Design review of a nanobody against Hfq

The target was the RNA chaperone Hfq from Thermoactinomycetaceae, possibly a single domain of it, with this sequence: MDNIQENFLTQLVERNMPVTLFLVNGFQYRGVIRDFDKFTISIEAEGNQFLIFKKMVSTIQTQSPVIAM

The site lay along the N-terminal helix and took in a neighbouring strand and loop, together with part of the C-terminal tail. The binder was a nanobody of 124 residues, which began as: QVQLQESGGGLVQPGGSLRLSCAASGFTFRLYIMSWVRQAPGEGREWVSGIERFDGDTDYADSVKGRFTIARDNVKNTLYLLMDSLKSDDTAVYYCAKINYGDRYTLSDELVSWGQGTQVTVSS

The predicted pose of the binder on its target:
Amino acid sequence: MDNIQENFLTQLVERNMPVTLFLVNGFQYRGVIRDFDKFTISIEAEGNQFLIFKKMVSTIQTQSPVIAM
Amino acid sequence: QVQLQESGGGLVQPGGSLRLSCAASGFTFRLYIMSWVRQAPGEGREWVSGIERFDGDTDYADSVKGRFTIARDNVKNTLYLLMDSLKSDDTAVYYCAKINYGDRYTLSDELVSWGQGTQVTVSS
Repeated sequence: MDNIQENFLTQLVERNMPVTLFLVNGFQYRGVIRDFDKFTISIEAEGNQFLIFKKMVSTIQTQSPVIAM
Repeated sequence: QVQLQESGGGLVQPGGSLRLSCAASGFTFRLYIMSWVRQAPGEGREWVSGIERFDGDTDYADSVKGRFTIARDNVKNTLYLLMDSLKSDDTAVYYCAKINYGDRYTLSDELVSWGQGTQVTVSS
């Protein structure tokens, strides 16, 4: 099972699933991931759009299962 | 609704060329790994080629390496298979495959969405 990260992110975008992004610097963002590429994640939180570099992300928390395998 | 529509198949002589296209809709095309898989009469499915999202890294079955080229156009939401130096062994139905979960080699029906297929016939 390769590409767990990208498969996970693809499902979050497709399903408009709310997440909490925990950053390595201690910040967190609660919102909906709208897009991503190889290096970045775009998240919308409370009407603001943030571009977050993947290398700064520690954990992505969801409230329900993303991969139902 | 996911739709994958293959075209470009047909009858061709050995040594000939064809370009297959797969028009995709109903999903965010650029976020998915795509592949081509073929099935000859009376045989199982054979993975042909796969292409990664983003950087477009590719791989090919040994039987087609150097002769076939997979490509994707994320603006037109279209997957291509350029087939050169066709042989009789290449005769098959060619399917466009959207990898819902897995990698560019994944063949499992529960993990892949398939098109209807396009027939390629290489007659001597």

Residues are numbered sequentially along each chain, with no antibody numbering scheme. All structures and effects on binding described here were computed, and none was measured.

In the starting model, the binder's CDR1 spanned the target's helix and strand, from Thr10, Val13 and Glu14 to Asp35 and Phe36. CDR2 gathered around target Glu6, and CDR3 met target Asn7 and the tail. Each step made one change to the template, meaning the best design up to that point.

Step 1, T28R in CDR1, was predicted to leave binding about the same. The threonine had hydrogen-bonded to target Glu14, whereas the arginine lay against Val13, hydrogen-bonded to the backbone of Arg34 and formed a salt bridge with Asp35. Elsewhere, binder Leu31 gained packing on target Thr10, but binder Tyr32 and Phe54 lost their packing on Glu14 and Glu6 respectively, and binder Asp55 lost its salt bridge to Lys38. Gains and losses may have cancelled, and the template kept its threonine.

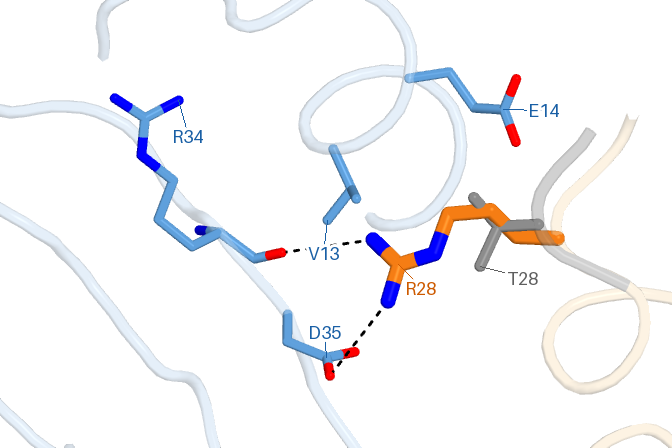
T28R is shown with the old side chain in gray, the new one in orange, and target Val13, Glu14, Arg34 and Asp35 in blue. The close-ups each come from a single predicted structure, whose polar contacts are dashed; the text counts only contacts that most of the models share.

In step 2, R53L in CDR2 was predicted to impair binding. The arginine had packed against target Glu6, formed a salt bridge with it, and hydrogen-bonded to its backbone and to Asn7 and Thr10. The variant could not be placed reliably, but leucine has neither charge nor side-chain hydrogen-bond donors, so it probably suited this polar face of the helix poorly.

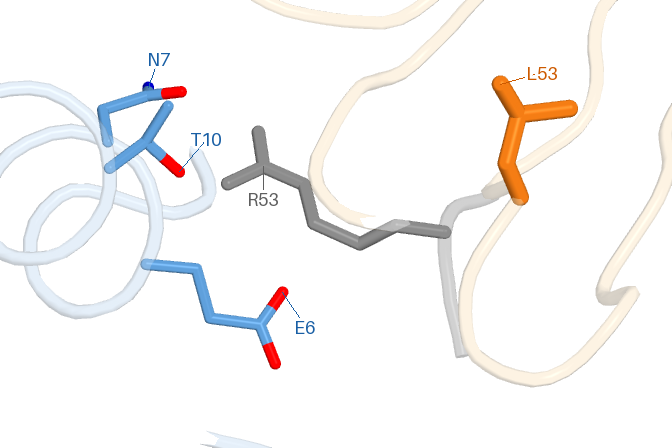
R53L is laid onto the earlier design's pose, beside target Glu6, Asn7 and Thr10.

Step 3 made F54G, also in CDR2, and the result was expected to be a weaker binder. The ring had rested on target Glu6, Phe36 and Asp37, between the helix and the end of the strand. No dependable pose emerged for the variant. Glycine removes that packing surface and makes a loop more flexible, either of which could have contributed.

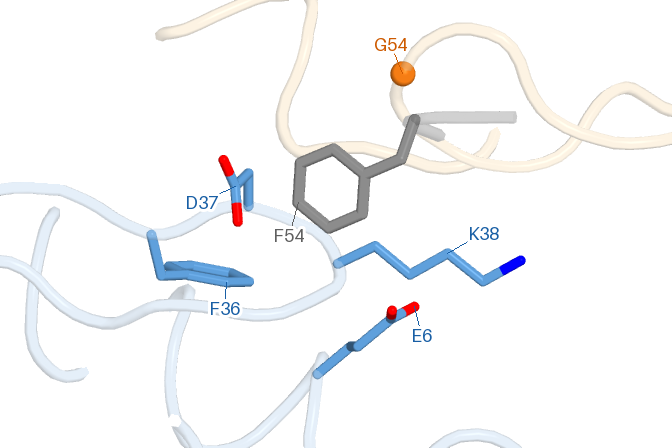
F54G is overlaid on the earlier design's pose, with target Glu6, Phe36, Asp37 and Lys38.

The CDR1 change L31T, in step 4, was predicted to be harmful. Leucine had covered the hydrophobic side chains of target Val13 and Phe36 while its backbone hydrogen-bonded to Thr10. The variant's position was uncertain, but a shorter, more polar side chain would plausibly cover that patch less well.

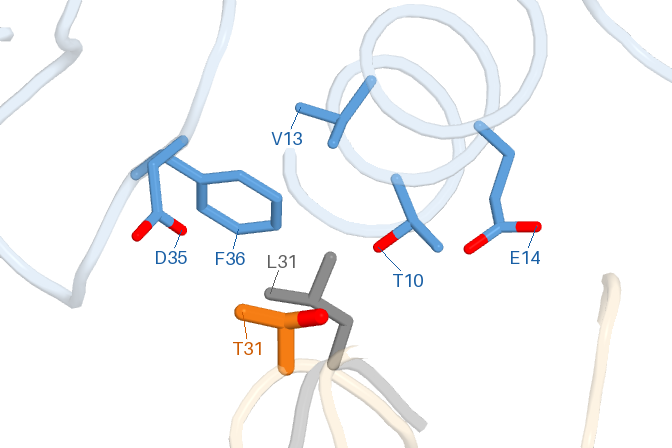
L31T is shown with target Thr10, Val13, Glu14, Asp35 and Phe36.

Step 5 tried F54K, which was predicted to impair binding. A positive charge might seem a match for target Glu6 and Asp37, yet the lysine variant found no convincing pose. This suggested that the ring's packing against those residues and Phe36 was worth more than a possible charge pair.

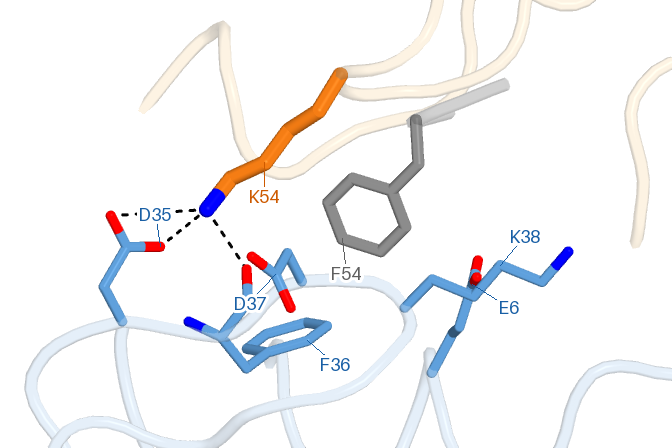
F54K appears beside target Glu6, Asp35, Phe36, Asp37 and Lys38.

With F54V, step 6 gave a design expected to bind more weakly. Its contacts could not be assigned with confidence. Valine is hydrophobic but short and branched, so the surface around target Phe36 seemed to need the reach or flat shape of the ring as well as its nonpolar character. The template kept Phe54.

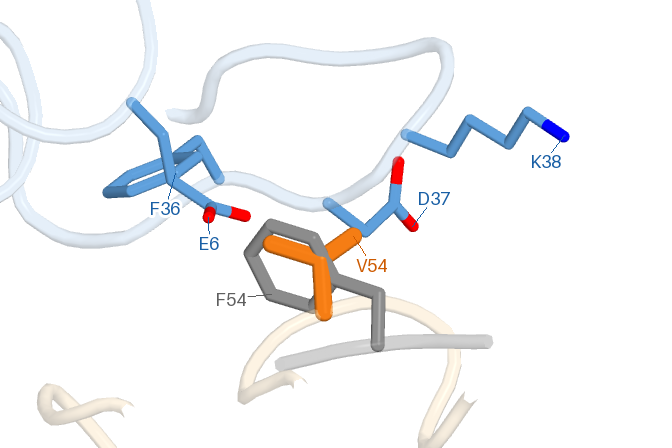
F54V is drawn with target Glu6, Phe36, Asp37 and Lys38.

Step 7 introduced R30N in CDR1 and was predicted to be harmful. The arginine had formed a salt bridge with target Asp35 on the strand, which the shorter, neutral asparagine cannot do. That loss was the likely cause, although the variant's model was too uncertain to confirm it. The starting design remained the template.

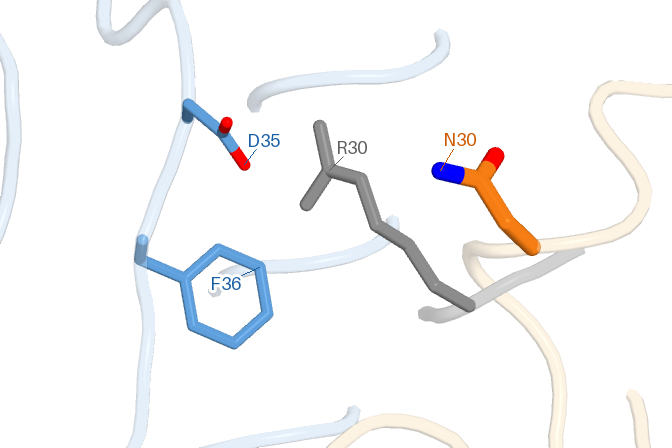
R30N is shown next to target Asp35 and Phe36.

In step 8, Y101W in CDR3 was predicted to improve binding. Tyrosine had packed against target Asn7, Ile67 and Met69. Tryptophan kept Asn7 and Ile67, gave up Met69, and reached Phe8 and Gln11 on the helix. Its larger ring system probably filled the space between helix and tail more fully, and the change was carried into the template.

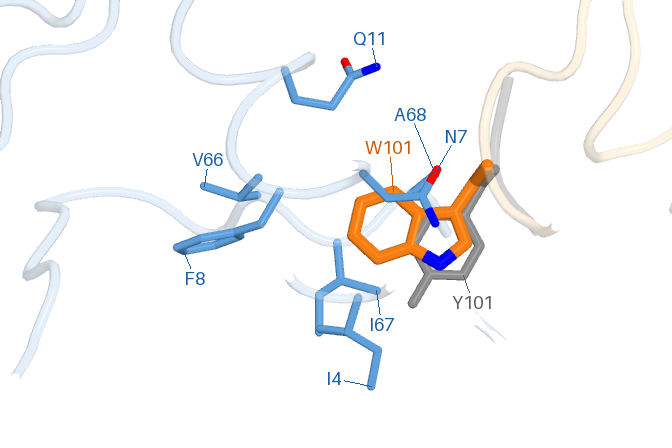
Y101W is shown among target Ile4, Asn7, Phe8, Gln11, Val66, Ile67 and Ala68.

Step 9 made G102V at the next CDR3 position, and the design was expected to be a much weaker binder. The glycine's backbone had hydrogen-bonded to target Asn7, and with valine there was no reliable pose. A branched side chain may have crowded this close approach or disfavoured the backbone shape it required.

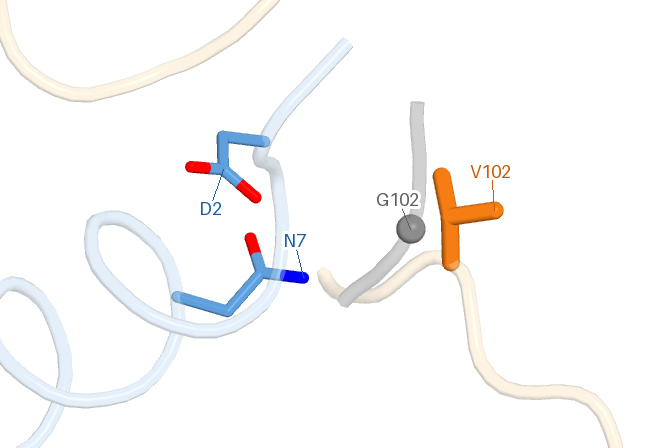
G102V appears with target Asp2 and Asn7.

G102R, in step 10, was predicted to impair binding severely. Arginine is more flexible than valine and could in principle pair with an acid such as target Asp2, but no trustworthy arrangement was found. Charge apparently could not make up for disturbing the loop where it met Asn7.

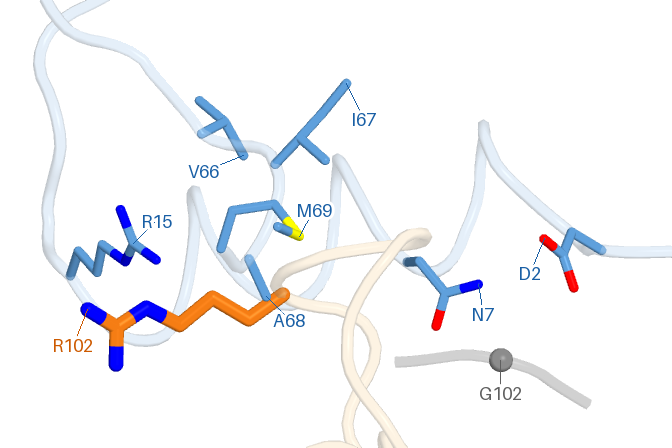
G102R is laid onto the earlier design's pose, with target Asp2, Asn7, Arg15, Val66, Ile67, Ala68 and Met69.

Step 11, G102Y, was predicted to be very harmful. This variant also lacked a well-defined pose. Since branched, charged and aromatic replacements had all fared badly, the simplest inference was that the backbone contact with target Asn7 depended on glycine's small size or conformational freedom. Gly102 stayed in the template.

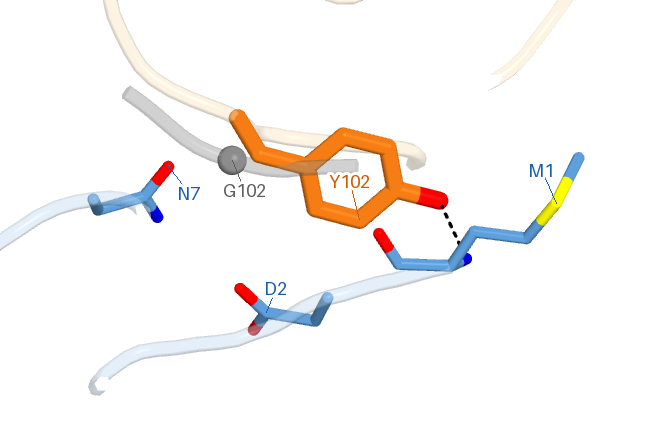
G102Y is drawn beside target Met1, Asp2 and Asn7.

Step 12 made W101F, giving what was expected to be a weaker binder. Phenylalanine still lay against target Asn7 and Ile67 but lost the tryptophan's contacts with Phe8 and Gln11. This supported the idea that the larger ring helped by reaching more of the helix, and tryptophan was retained.

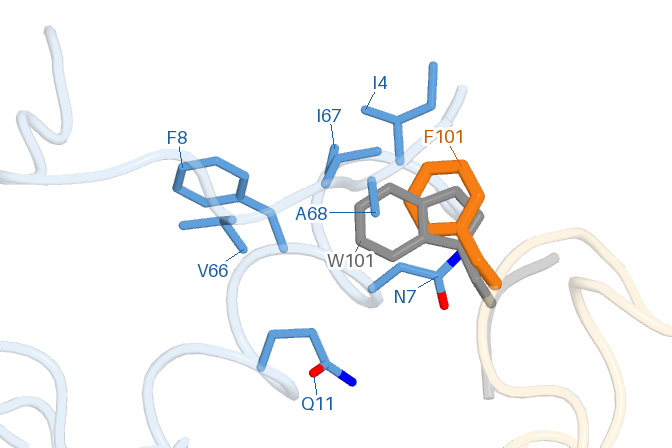
W101F is shown among target Ile4, Asn7, Phe8, Gln11, Val66, Ile67 and Ala68.

In step 13, R53Y was predicted to impair binding greatly. In this template the arginine had packed against target Glu6, formed a salt bridge with it and hydrogen-bonded to Asn7. The tyrosine variant could not be positioned with any certainty. Tyrosine offers bulk and a hydroxyl but, like leucine, no positive charge, which pointed to the salt bridge as an important loss. The change was discarded.

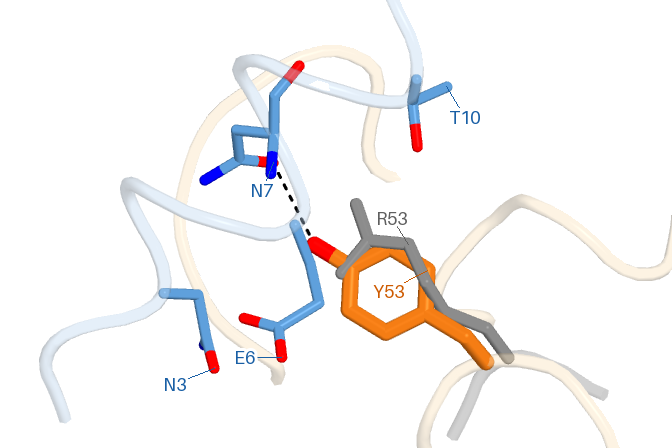
R53Y appears with target Asn3, Glu6, Asn7 and Thr10.

The CDR1 change Y32N, in step 14, was predicted to be helpful. Tyrosine had packed against target Thr10 and Glu14 and hydrogen-bonded to the latter, and asparagine kept only a hydrogen bond to Glu14. Meanwhile binder Lys98 in CDR3 gained a salt bridge with Glu14, and binder Thr28 lost its hydrogen bond to it. The smaller side chain may have made room for the charge pair, outweighing the lost packing. Asn32 joined Trp101 in the template.

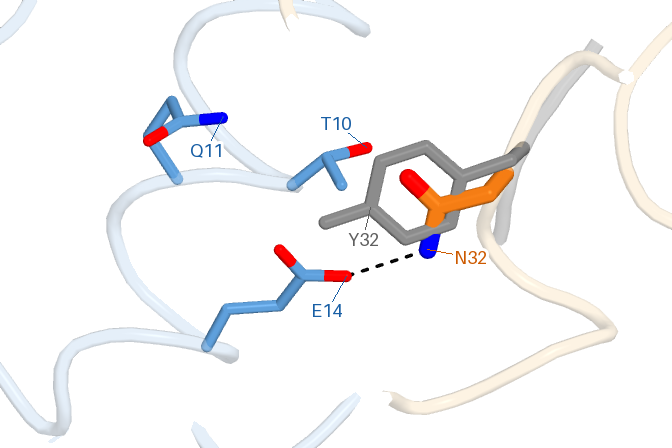
Y32N is shown with target Thr10, Gln11 and Glu14.

Step 15 applied T28R to this template and was predicted to improve binding. The threonine now only grazed target Glu14. Arginine packed against Val13 and Glu14, hydrogen-bonded through its own backbone to Glu14, and reached the strand to form a hydrogen bond with the Arg34 backbone and a salt bridge with Asp35. Unlike in step 1, it displaced little and no contacts were lost elsewhere, which may explain why a once neutral change now helped. It was carried forward.

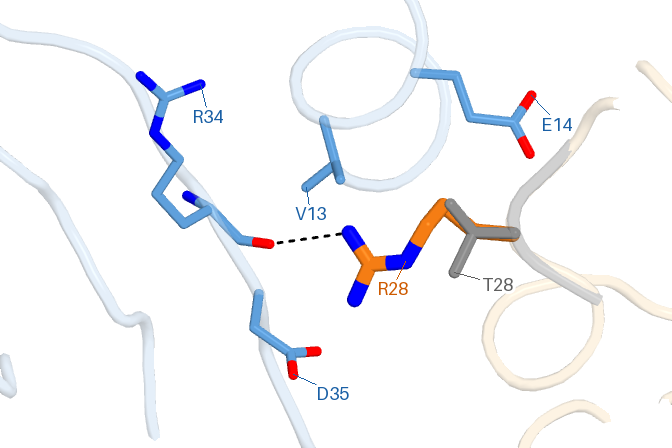
T28R is drawn beside target Val13, Glu14, Arg34 and Asp35.

Step 16 revisited W101F, and the result was expected to be a far weaker binder. Phenylalanine kept contact with target Asn7, Gln11 and Ile67 and lost only Phe8. That loss was common to both phenylalanine variants, suggesting that Phe8 mattered, although the contacts did not explain why the penalty was larger here. The template kept Trp101.

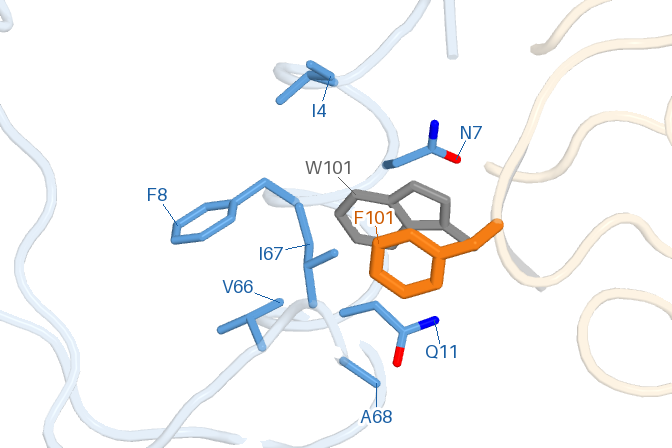
W101F appears with target Ile4, Asn7, Phe8, Gln11, Val66, Ile67 and Ala68.

The best design overall combined T28R, Y32N and Y101W. It was expected to be a much stronger binder than the starting nanobody, with moderate confidence in its modelled interface. Its sequence was: QVQLQESGGGLVQPGGSLRLSCAASGFRFRLNIMSWVRQAPGEGREWVSGIERFDGDTDYADSVKGRFTIARDNVKNTLYLLMDSLKSDDTAVYYCAKINWGDRYTLSDELVSWGQGTQVTVSS

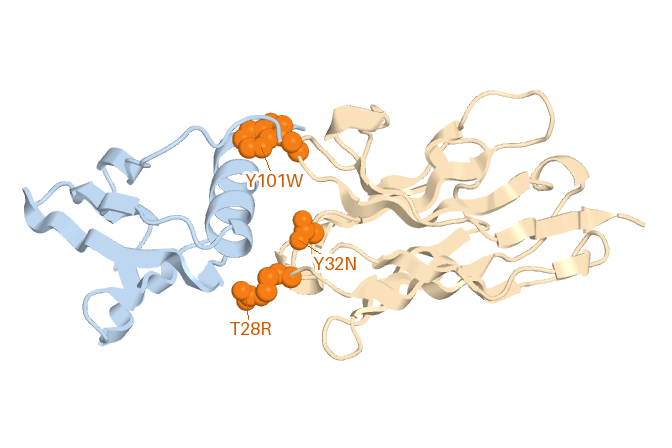
The whole final complex is shown with the target in pale blue, the binder in pale orange, and the side chains that differ from the start as orange spheres.

The predictions favored positive side chains facing the target's acids: binder Arg53 at Glu6, Arg28 and Arg30 at Asp35, and Lys98 at Glu14, though the lysine was never itself varied. At binder position 32 they preferred a small polar asparagine to tyrosine. Arginine at 28 helped only in a template that already held Asn32 and Trp101, so its value appeared to depend on its surroundings.

They also favored substantial hydrophobic side chains on the binder, with Leu31 over target Val13 and Phe36, Phe54 against Phe36 and Asp37, and Trp101 spanning Phe8 and Ile67, followed by a glycine at 102 whose backbone could meet target Asn7. The changes to avoid, on these predictions, were removing the charge at binder position 30 or 53, putting smaller or more polar side chains at 31, 54 or 101, and adding bulk at 102.